Designing a nanobody against the regulator YhcF

The surface this nanobody covers on YhcF, a DNA-binding transcriptional regulator of the GntR family, takes in the amino terminus, parts of two helices and the loop between them. It presents a mixture of hydrophobic and charged side chains.

Target sequence: MELTVDPSDPLPPYEQVRRRLHDLITAGALADDERLPPVRQLAGDLGLAAGTVARAYKLLEEEGLLLTRRGAGTRVRRSAGAGPRGRLLGEQTATFVARARELGFTADEIRRAVDGAL

Starting nanobody: EVQLVESGGGLVQPGGSLRLSCAASGFTFSSDYMSWVRQAPGKGLEWIGRINPDGTTNYNPSLESLVTISRDNSKNTLYLQMNSLRAEDTATYYCARHKSPWSAFIPGGGYWGQGTTVTVSS

In silico complex, binder last:
Amino acid sequence: MELTVDPSDPLPPYEQVRRRLHDLITAGALADDERLPPVRQLAGDLGLAAGTVARAYKLLEEEGLLLTRRGAGTRVRRSAGAGPRGRLLGEQTATFVARARELGFTADEIRRAVDGAL
Amino acid sequence: EVQLVESGGGLVQPGGSLRLSCAASGFTFSSDYMSWVRQAPGKGLEWIGRINPDGTTNYNPSLESLVTISRDNSKNTLYLQMNSLRAEDTATYYCARHKSPWSAFIPGGGYWGQGTTVTVSS
Repeated sequence: MELTVDPSDPLPPYEQVRRRLHDLITAGALADDERLPPVRQLAGDLGLAAGTVARAYKLLEEEGLLLTRRGAGTRVRRSAGAGPRGRLLGEQTATFVARARELGFTADEIRRAVDGAL
Repeated sequence: EVQLVESGGGLVQPGGSLRLSCAASGFTFSSDYMSWVRQAPGKGLEWIGRINPDGTTNYNPSLESLVTISRDNSKNTLYLQMNSLRAEDTATYYCARHKSPWSAFIPGGGYWGQGTTVTVSS
């Protein structure tokens, strides 16, 4: 979960940063529409070149997890990517099922309810 | 000096509820971000949620309906309410103080308590 670069990892530093930010975004630690720090600030905090962080941000934008707008900076975007979207559905489904079981519904009742709502 | 002390852990039966506390001192409690994080035995850290300086909260989407984070600024105490507990919720639960939404994830950017252990078992 920590934002660090491992020199012994064969992946390039920008890919290591991209992956860790991806994981933070998908875990919800960086909320939707939350503003990321400017590239230079984060690079300074991590002890990395600004270009390394800039490339990671660009890749995450291409994946649909970040959005940069003039005057608004770079922000988390949780609504666009197929990968993040599919994971969110799975997580919401698990939450729903747990709550339904707490209320005493059986697996069959849960299945029928979901089928009926589709 | 910053101090964070978690308490309220222990043994609880499946389906039960538990409220954890994090007593804070040594900083302006109401001005900082506070997070709950857990670590199951043999697993990595899992972020649970955060309360922001303005009092709004953000949660891990997979846990959002099962947990509630609140704080009482008059007591300098952060709370985690957990409901419908399951065996997989067995973990050490940590509170953390940090100055921005991400600073807890940067080496040296957050302060963490020592944790309180919750065991969910029949």

Residues are numbered sequentially along each chain, not by an antibody scheme. All structures and outcomes here are computed predictions, plausible but untested by experiment.

At the start, the binder's third complementarity-determining loop, CDR3, touches the target through Pro101, Trp102, Phe105, Ile106 and Pro107. Arg50 and Asn58 contribute from CDR2, and Trp47 and Pro61 from the framework. Each round mutates the best design so far and is judged against it.

Problem 1. Would the Trp102→His/Pro107→Met variant hurt the binder's grip on the target?

Solution. Yes, it is predicted to weaken binding. Beforehand, Trp102 rests on target Pro37, and Pro107 lies against target Glu2 and Thr4. The variant has no reliable placement on the target. A smaller, more polar ring or a looser loop could be responsible, but the two cannot be separated. The starting design stays.

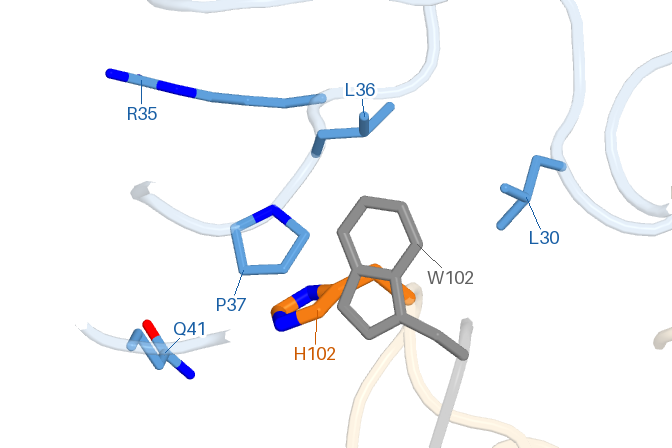
Trp102→His overlaid on the earlier pose near target Leu36, Pro37 and Gln41, with the old side chain gray, the new one orange and target residues blue. Each close-up shows one of several predicted models, with close polar atoms joined by dashes; the text goes by what most predictions agree on, which may be fewer bonds.

Problem 2. Does Asn58→Met/Pro101→Ser leave binding unchanged?

Solution. No, predicted binding goes down, and both mutations are dropped. Asn58 originally touches target Ala31 and Pro101 touches target Glu34, both in the loop between the helices. The variant's position is uncertain, so its contacts cannot tell us which change matters.

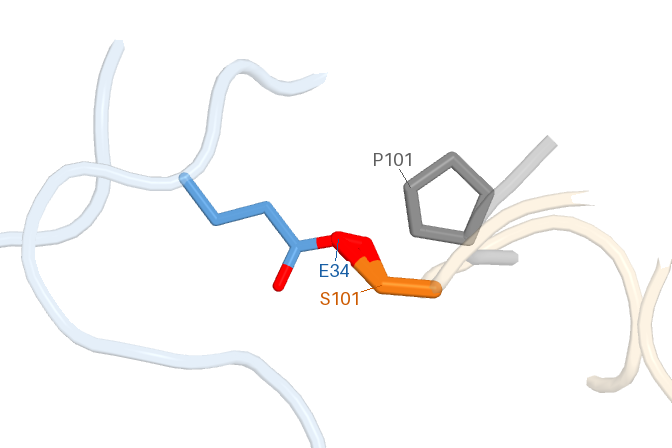
Pro101→Ser beside target Glu34.

Problem 3. How is the thermodynamic favourability of binding affected by Asn58→Tyr/Phe105→Tyr?

Solution. It is predicted to be about the same, so the starting design remains. Phe105 sits among target Met1, Leu24 and Ala29, and its backbone hydrogen-bonds to that of target Leu3. Tyrosine preserves all this and adds packing against Leu3, suggesting room for a hydroxyl on the ring. Tyr58 meets target Ala31, as asparagine does.

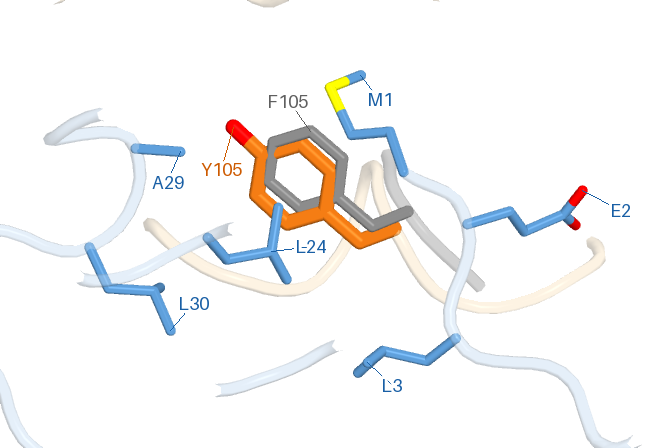
Phe105→Tyr among target Met1, Leu3, Leu24 and Ala29.

Problem 4. Would Trp102→Tyr/Phe105→Leu hurt the binder's grip?

Solution. Yes, binding is expected to weaken, and the pair is discarded. Both CDR3 side chains shrink, one at target Pro37 and the other at the patch around target Leu24, and no dependable complex emerges. Leucine may cover that patch less well than a flat ring, though neither mutation is tested alone.

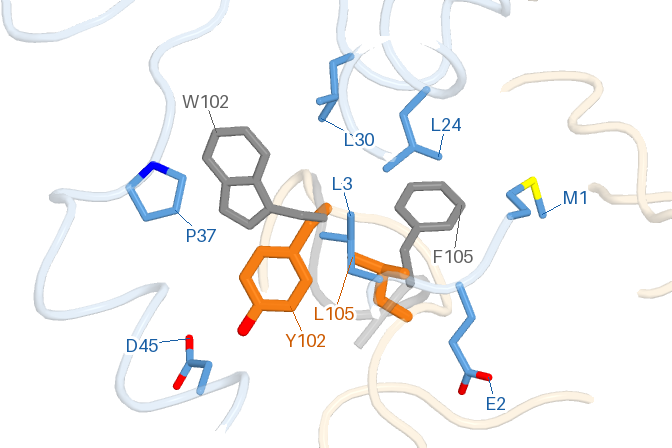
Trp102→Tyr/Phe105→Leu overlaid on the earlier pose, with target Met1, Leu24 and Pro37.

Problem 5. Does Pro101→Lys leave binding unchanged?

Solution. No, computed binding goes down, so proline stays. Since Pro101 touches target Glu34, lysine might seem to offer a salt bridge, yet the variant cannot be placed with confidence. A long, charged side chain may fit poorly at this point in CDR3.

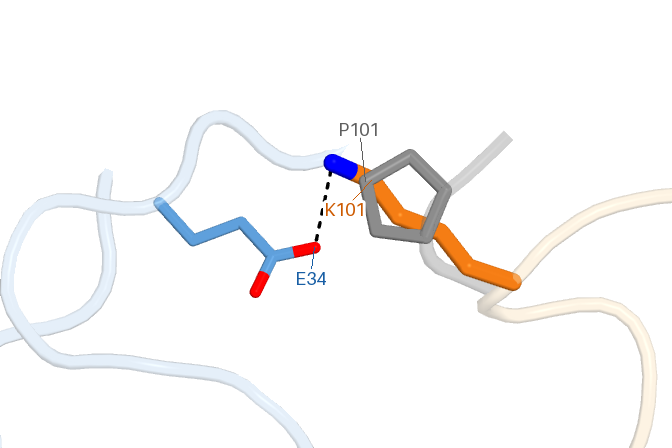
Pro101→Lys next to target Glu34.

Problem 6. How does Ser100→Glu/Ser103→Gln affect the favourability of binding?

Solution. It goes up in the prediction, making this the best design so far. Neither CDR3 serine has a lasting contact with the target. Glu100 now forms a salt bridge with target Arg35, while Gln103 still lacks a steady partner. Elsewhere, Trp102 gains target Gln41, Phe105 gains target Leu30, and framework Leu45 meets target Glu2. Reaching Arg35 is a plausible explanation, but the credit belongs to the pair.

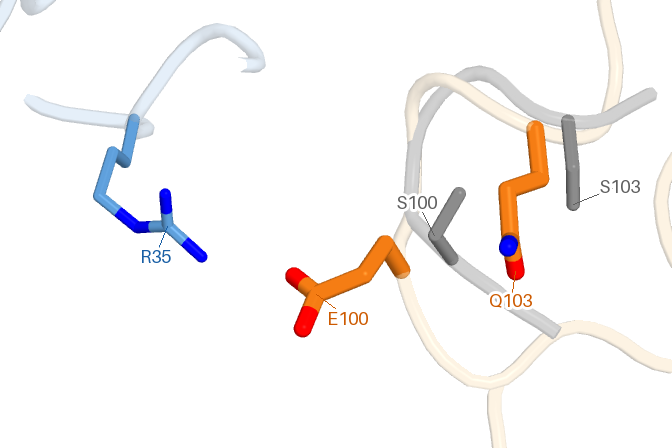
Ser100→Glu/Ser103→Gln with target Arg35.

Problem 7. Would Arg50→Tyr/Pro101→Ile loosen the binder's hold?

Solution. Yes, predicted binding weakens greatly, and neither mutation is kept. Arg50 hydrogen-bonds to the backbone of target Ala29 and pairs with the charge of target Glu34, which Pro101 also touches. The variant finds no convincing position. Tyrosine cannot supply the salt bridge, and branched isoleucine may crowd the same spot.

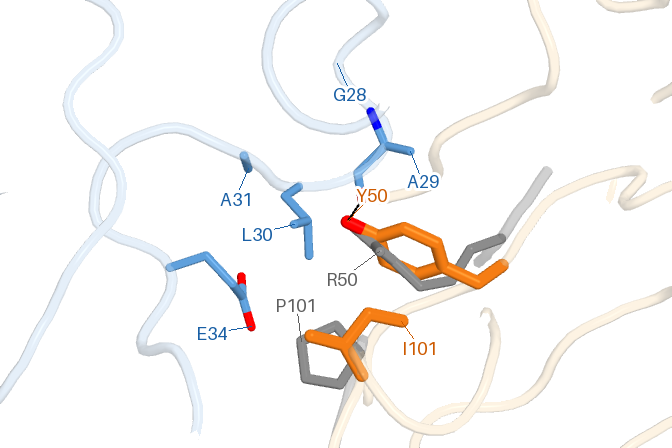
Arg50→Tyr/Pro101→Ile near target Ala29, Ala31 and Glu34.

Problem 8. Does Arg50→Tyr/Ile106→Tyr leave binding unchanged?

Solution. No, modelled binding falls sharply, and the variant is set aside. Ile106 lies against target Leu3 and Asp45 beforehand, but the new complex is too uncertain to read. Two large losses now share Arg50→Tyr, which casts suspicion on removing the arginine's bonds to target Ala29 and Glu34.

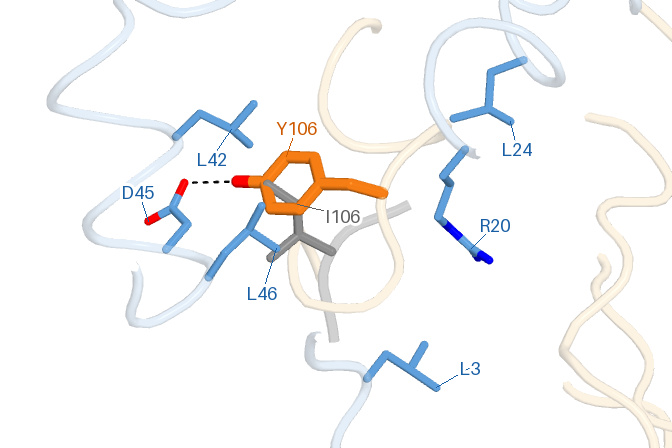
Ile106→Tyr with target Leu3, Leu42, Asp45 and Leu46.

Problem 9. How is the favourability of binding affected by Gly109→Lys?

Solution. It is essentially unaffected in the model, so glycine is retained. Gly109 in CDR3 has no steady partner, whereas lysine reaches target Asp45 and forms a salt bridge. Meanwhile, Glu100 loses its bridge to target Arg35, Trp102 loses target Gln41, and Phe105 loses target Leu30. The gain and the losses may cancel.

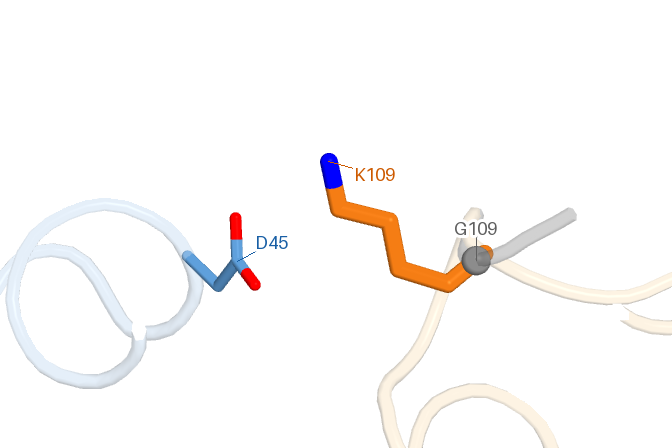
Gly109→Lys beside target Asp45.

Problem 10. Would Trp102→Leu hurt the binder's grip on the target?

Solution. No, it is predicted to improve it, and this becomes the best design so far. Tryptophan rests on target Pro37 and Gln41. Leucine keeps Pro37 and reaches target Leu3, Leu21, Leu30 and Leu42. The smaller, branched side chain apparently enters a hydrophobic pocket that the broad indole does not. The gain comes even though Glu100 loses its bridge to target Arg35 and lies against Pro37, close to the like charge of target Asp45.

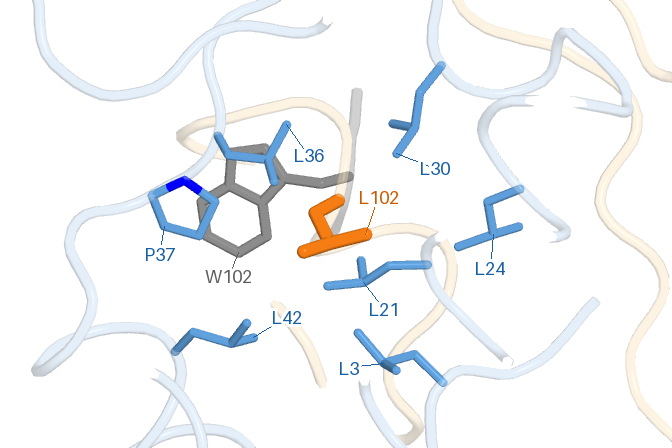
Trp102→Leu among target Leu3, Leu21, Leu30, Pro37 and Leu42.

Problem 11. Does Phe105→Leu/Pro107→Leu leave binding as it is?

Solution. No, predicted binding drops steeply, and the pair is rejected. It removes the ring lying on target Met1, Leu24 and Ala29, along with the proline touching target Thr4. No trustworthy arrangement results. As in round 4, losing the ring is a likely cause, although a second mutation again clouds the comparison.

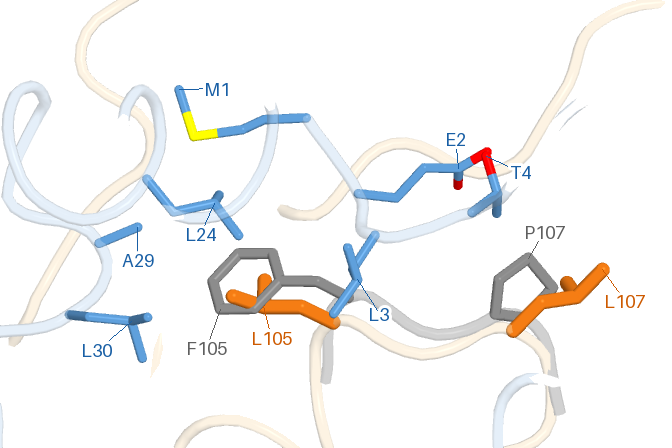
Phe105→Leu/Pro107→Leu near target Met1, Thr4, Leu24 and Ala29.

Problem 12. What does Leu102→Tyr/Phe105→Ile do to the favourability of binding?

Solution. It is computed to go far down, so neither change survives. The variant has no well-defined position, leaving only the old contacts as a guide. Tyrosine may be too large and polar for the target leucines around binder position 102, while isoleucine lacks the flat face that Phe105 offers target Met1 and Leu24.

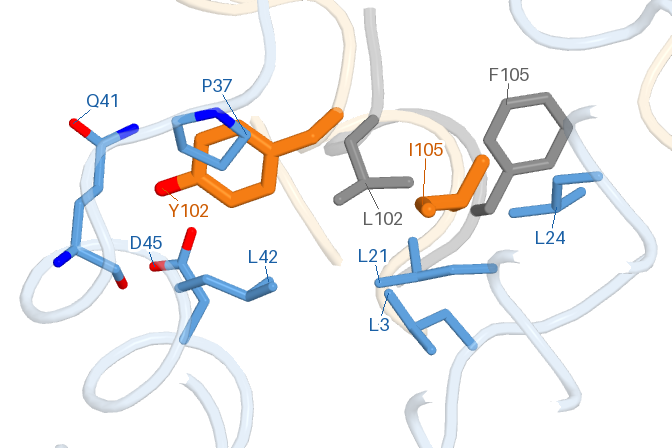
Leu102→Tyr/Phe105→Ile overlaid on the earlier pose, with target Leu3, Leu21, Leu24 and Pro37.

Problem 13. Would Leu102→Trp/Gln103→Glu hurt the binder's grip?

Solution. Yes, it would be expected to weaken binding, and it is not carried forward. Tryptophan lies along target Arg35, Leu36 and Pro37, giving up the pocket that leucine occupies. Gln103 only grazes target Gln41 and Asp45, and Glu103 has no steady contact. Framework Leu45 gains a backbone hydrogen bond to target Met1, apparently too little to compensate.

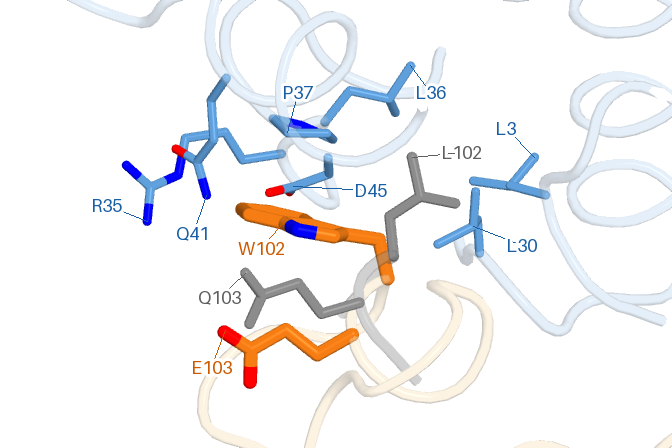
Leu102→Trp/Gln103→Glu with target Arg35, Leu36, Pro37, Gln41 and Asp45.

Problem 14. Does Asn58→Gln/Leu102→Trp leave binding unchanged?

Solution. No, modelled binding goes down, and the best design so far stands. Binder position 58 only brushes the target loop with either side chain. Tryptophan again misses the pocket, touching target Leu36, Pro37 and Gln41. Since round 10 isolates the opposite exchange, losing Leu102 is the probable cause.

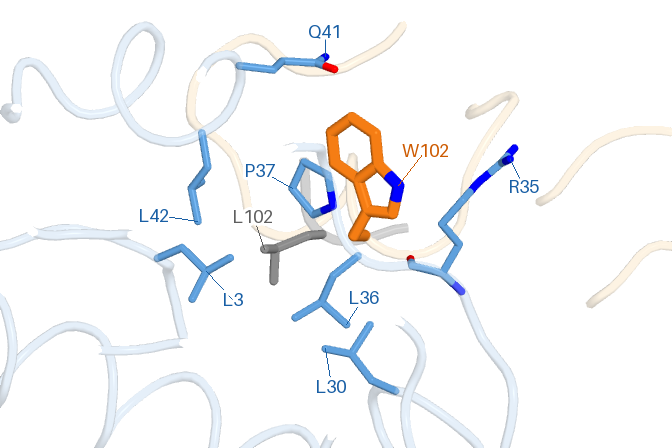
Leu102→Trp near target Leu36, Pro37 and Gln41.

Problem 15. How is the favourability of binding affected by Glu100→Thr/Phe105→Leu?

Solution. It is predicted to fall a long way, and both mutations are dropped. Glu100 touches target Pro37 and sits near target Asp45, so removing its charge might relieve repulsion. Yet the variant cannot be reliably positioned, like every earlier one without an aromatic ring at 105. That pattern implicates the ring without clearing threonine.

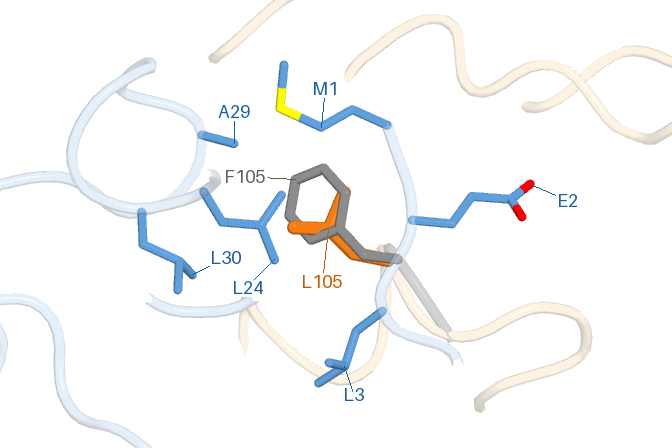
Phe105→Leu among target Met1, Leu3, Leu24 and Ala29.

Problem 16. Would Pro101→Ala/Ile106→Tyr loosen the binder's hold?

Solution. No, predicted binding improves, giving a new best design so far. Ile106 touches target Leu3 and Leu46. Tyrosine keeps both, extends to target Leu42 and Asp45, and hydrogen-bonds to Asp45. A ring with a polar tip seems well suited to this partly hydrophobic, partly acidic helix. Ala101 only skims target Leu30 and Glu34, and Glu100 regains its bridge to target Arg35. Neither mutation is isolated, but proline is evidently dispensable at 101 here, and Arg50→Tyr looks more clearly like the trouble in round 8.

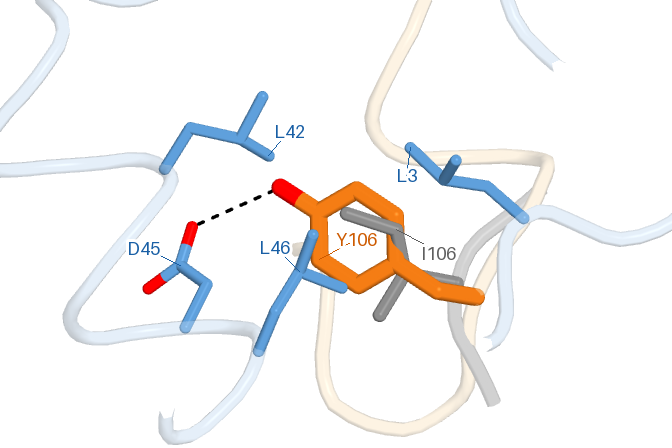
Ile106→Tyr beside target Leu3, Leu42, Asp45 and Leu46.

Problem 17. Does Asn58→Ile/Glu100→Leu leave binding unchanged?

Solution. No, computed binding goes up, and both mutations are carried forward. Leu100 keeps the packing against target Arg35 and Pro37 while giving up glutamate's salt bridge to Arg35 and hydrogen bond to target Gln41. Leucine may cover the nonpolar parts of this loop without the cost of stripping water from a charge. Ile58, like asparagine, makes only glancing contacts around target Ala31, but it could share in the gain.

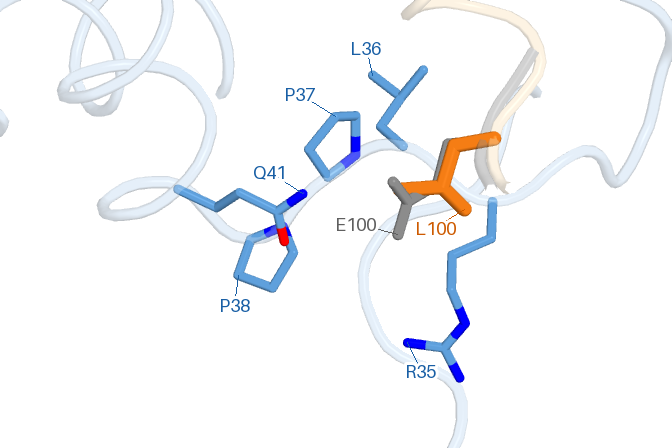
Glu100→Leu with target Arg35, Pro37 and Gln41.

Problem 18. How does Leu100→Gly/Tyr106→Ile affect the thermodynamic favourability of binding?

Solution. It goes down sharply in the prediction, so the variant is discarded. Glycine loses the contacts with target Arg35 and Pro37 and may make CDR3 more flexible. Isoleucine retains target Leu3 and Leu46 but loses Leu42 and Asp45, including the hydrogen bond. New contacts from Ala101 to target Glu34 and from Pro107 to target Thr4 apparently do not make up for this.

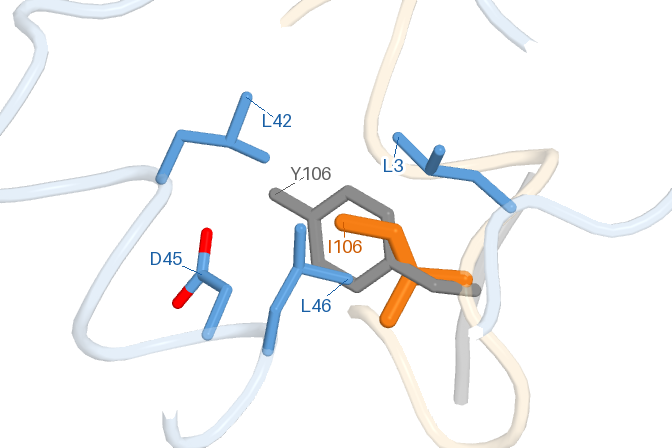
Tyr106→Ile near target Leu3, Leu42, Asp45 and Leu46.

The best design overall comes from round 17 and differs from the start by Asn58→Ile/Ser100→Leu/Pro101→Ala/Trp102→Leu/Ser103→Gln/Ile106→Tyr. It is predicted to bind far better than the starting nanobody, with a confidently modelled interface.

Final sequence: EVQLVESGGGLVQPGGSLRLSCAASGFTFSSDYMSWVRQAPGKGLEWIGRINPDGTTIYNPSLESLVTISRDNSKNTLYLQMNSLRAEDTATYYCARHKLALQAFYPGGGYWGQGTTVTVSS

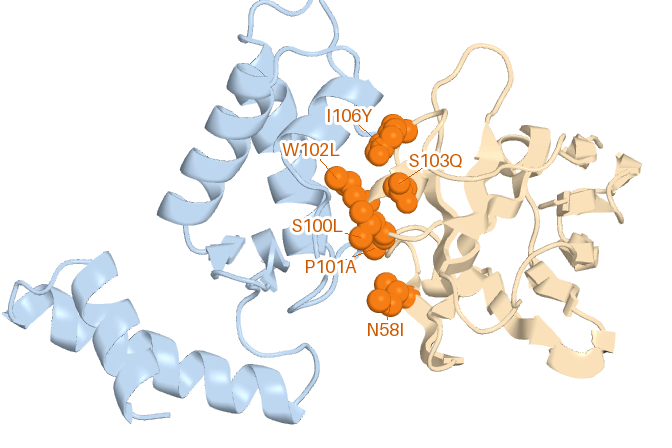
The whole final complex, with the target pale blue, the binder pale orange and side chains that differ from the start as orange spheres.

For this target, the predictions favour a largely hydrophobic CDR3 in which shape counts for more than bulk. They favour leucine at 102 for the pocket lined by target Leu3, Leu21, Leu30 and Leu42, and phenylalanine or tyrosine at 105 against target Met1, Leu24 and Ala29. On evidence from paired mutations, they also favour tyrosine at 106 beside target Asp45, leucine at 100 over target Arg35 and Pro37, and arginine at 50 to engage target Glu34 and the Ala29 backbone. Compact alanine or proline suits binder position 101, while 58 appears more tolerant. Framework Leu45, Trp47, Asn60 and Pro61 complete the modelled interface.

The predictions disfavour returning to tryptophan at 102 or placing lysine at 101, as well as variants that replace Arg50 with tyrosine, put an aliphatic residue at 105, or trim 100 and 106 together. They also give little reason to chase salt bridges for their own sake, since one added at 109 brings no clear gain and the best design does without the one at 100.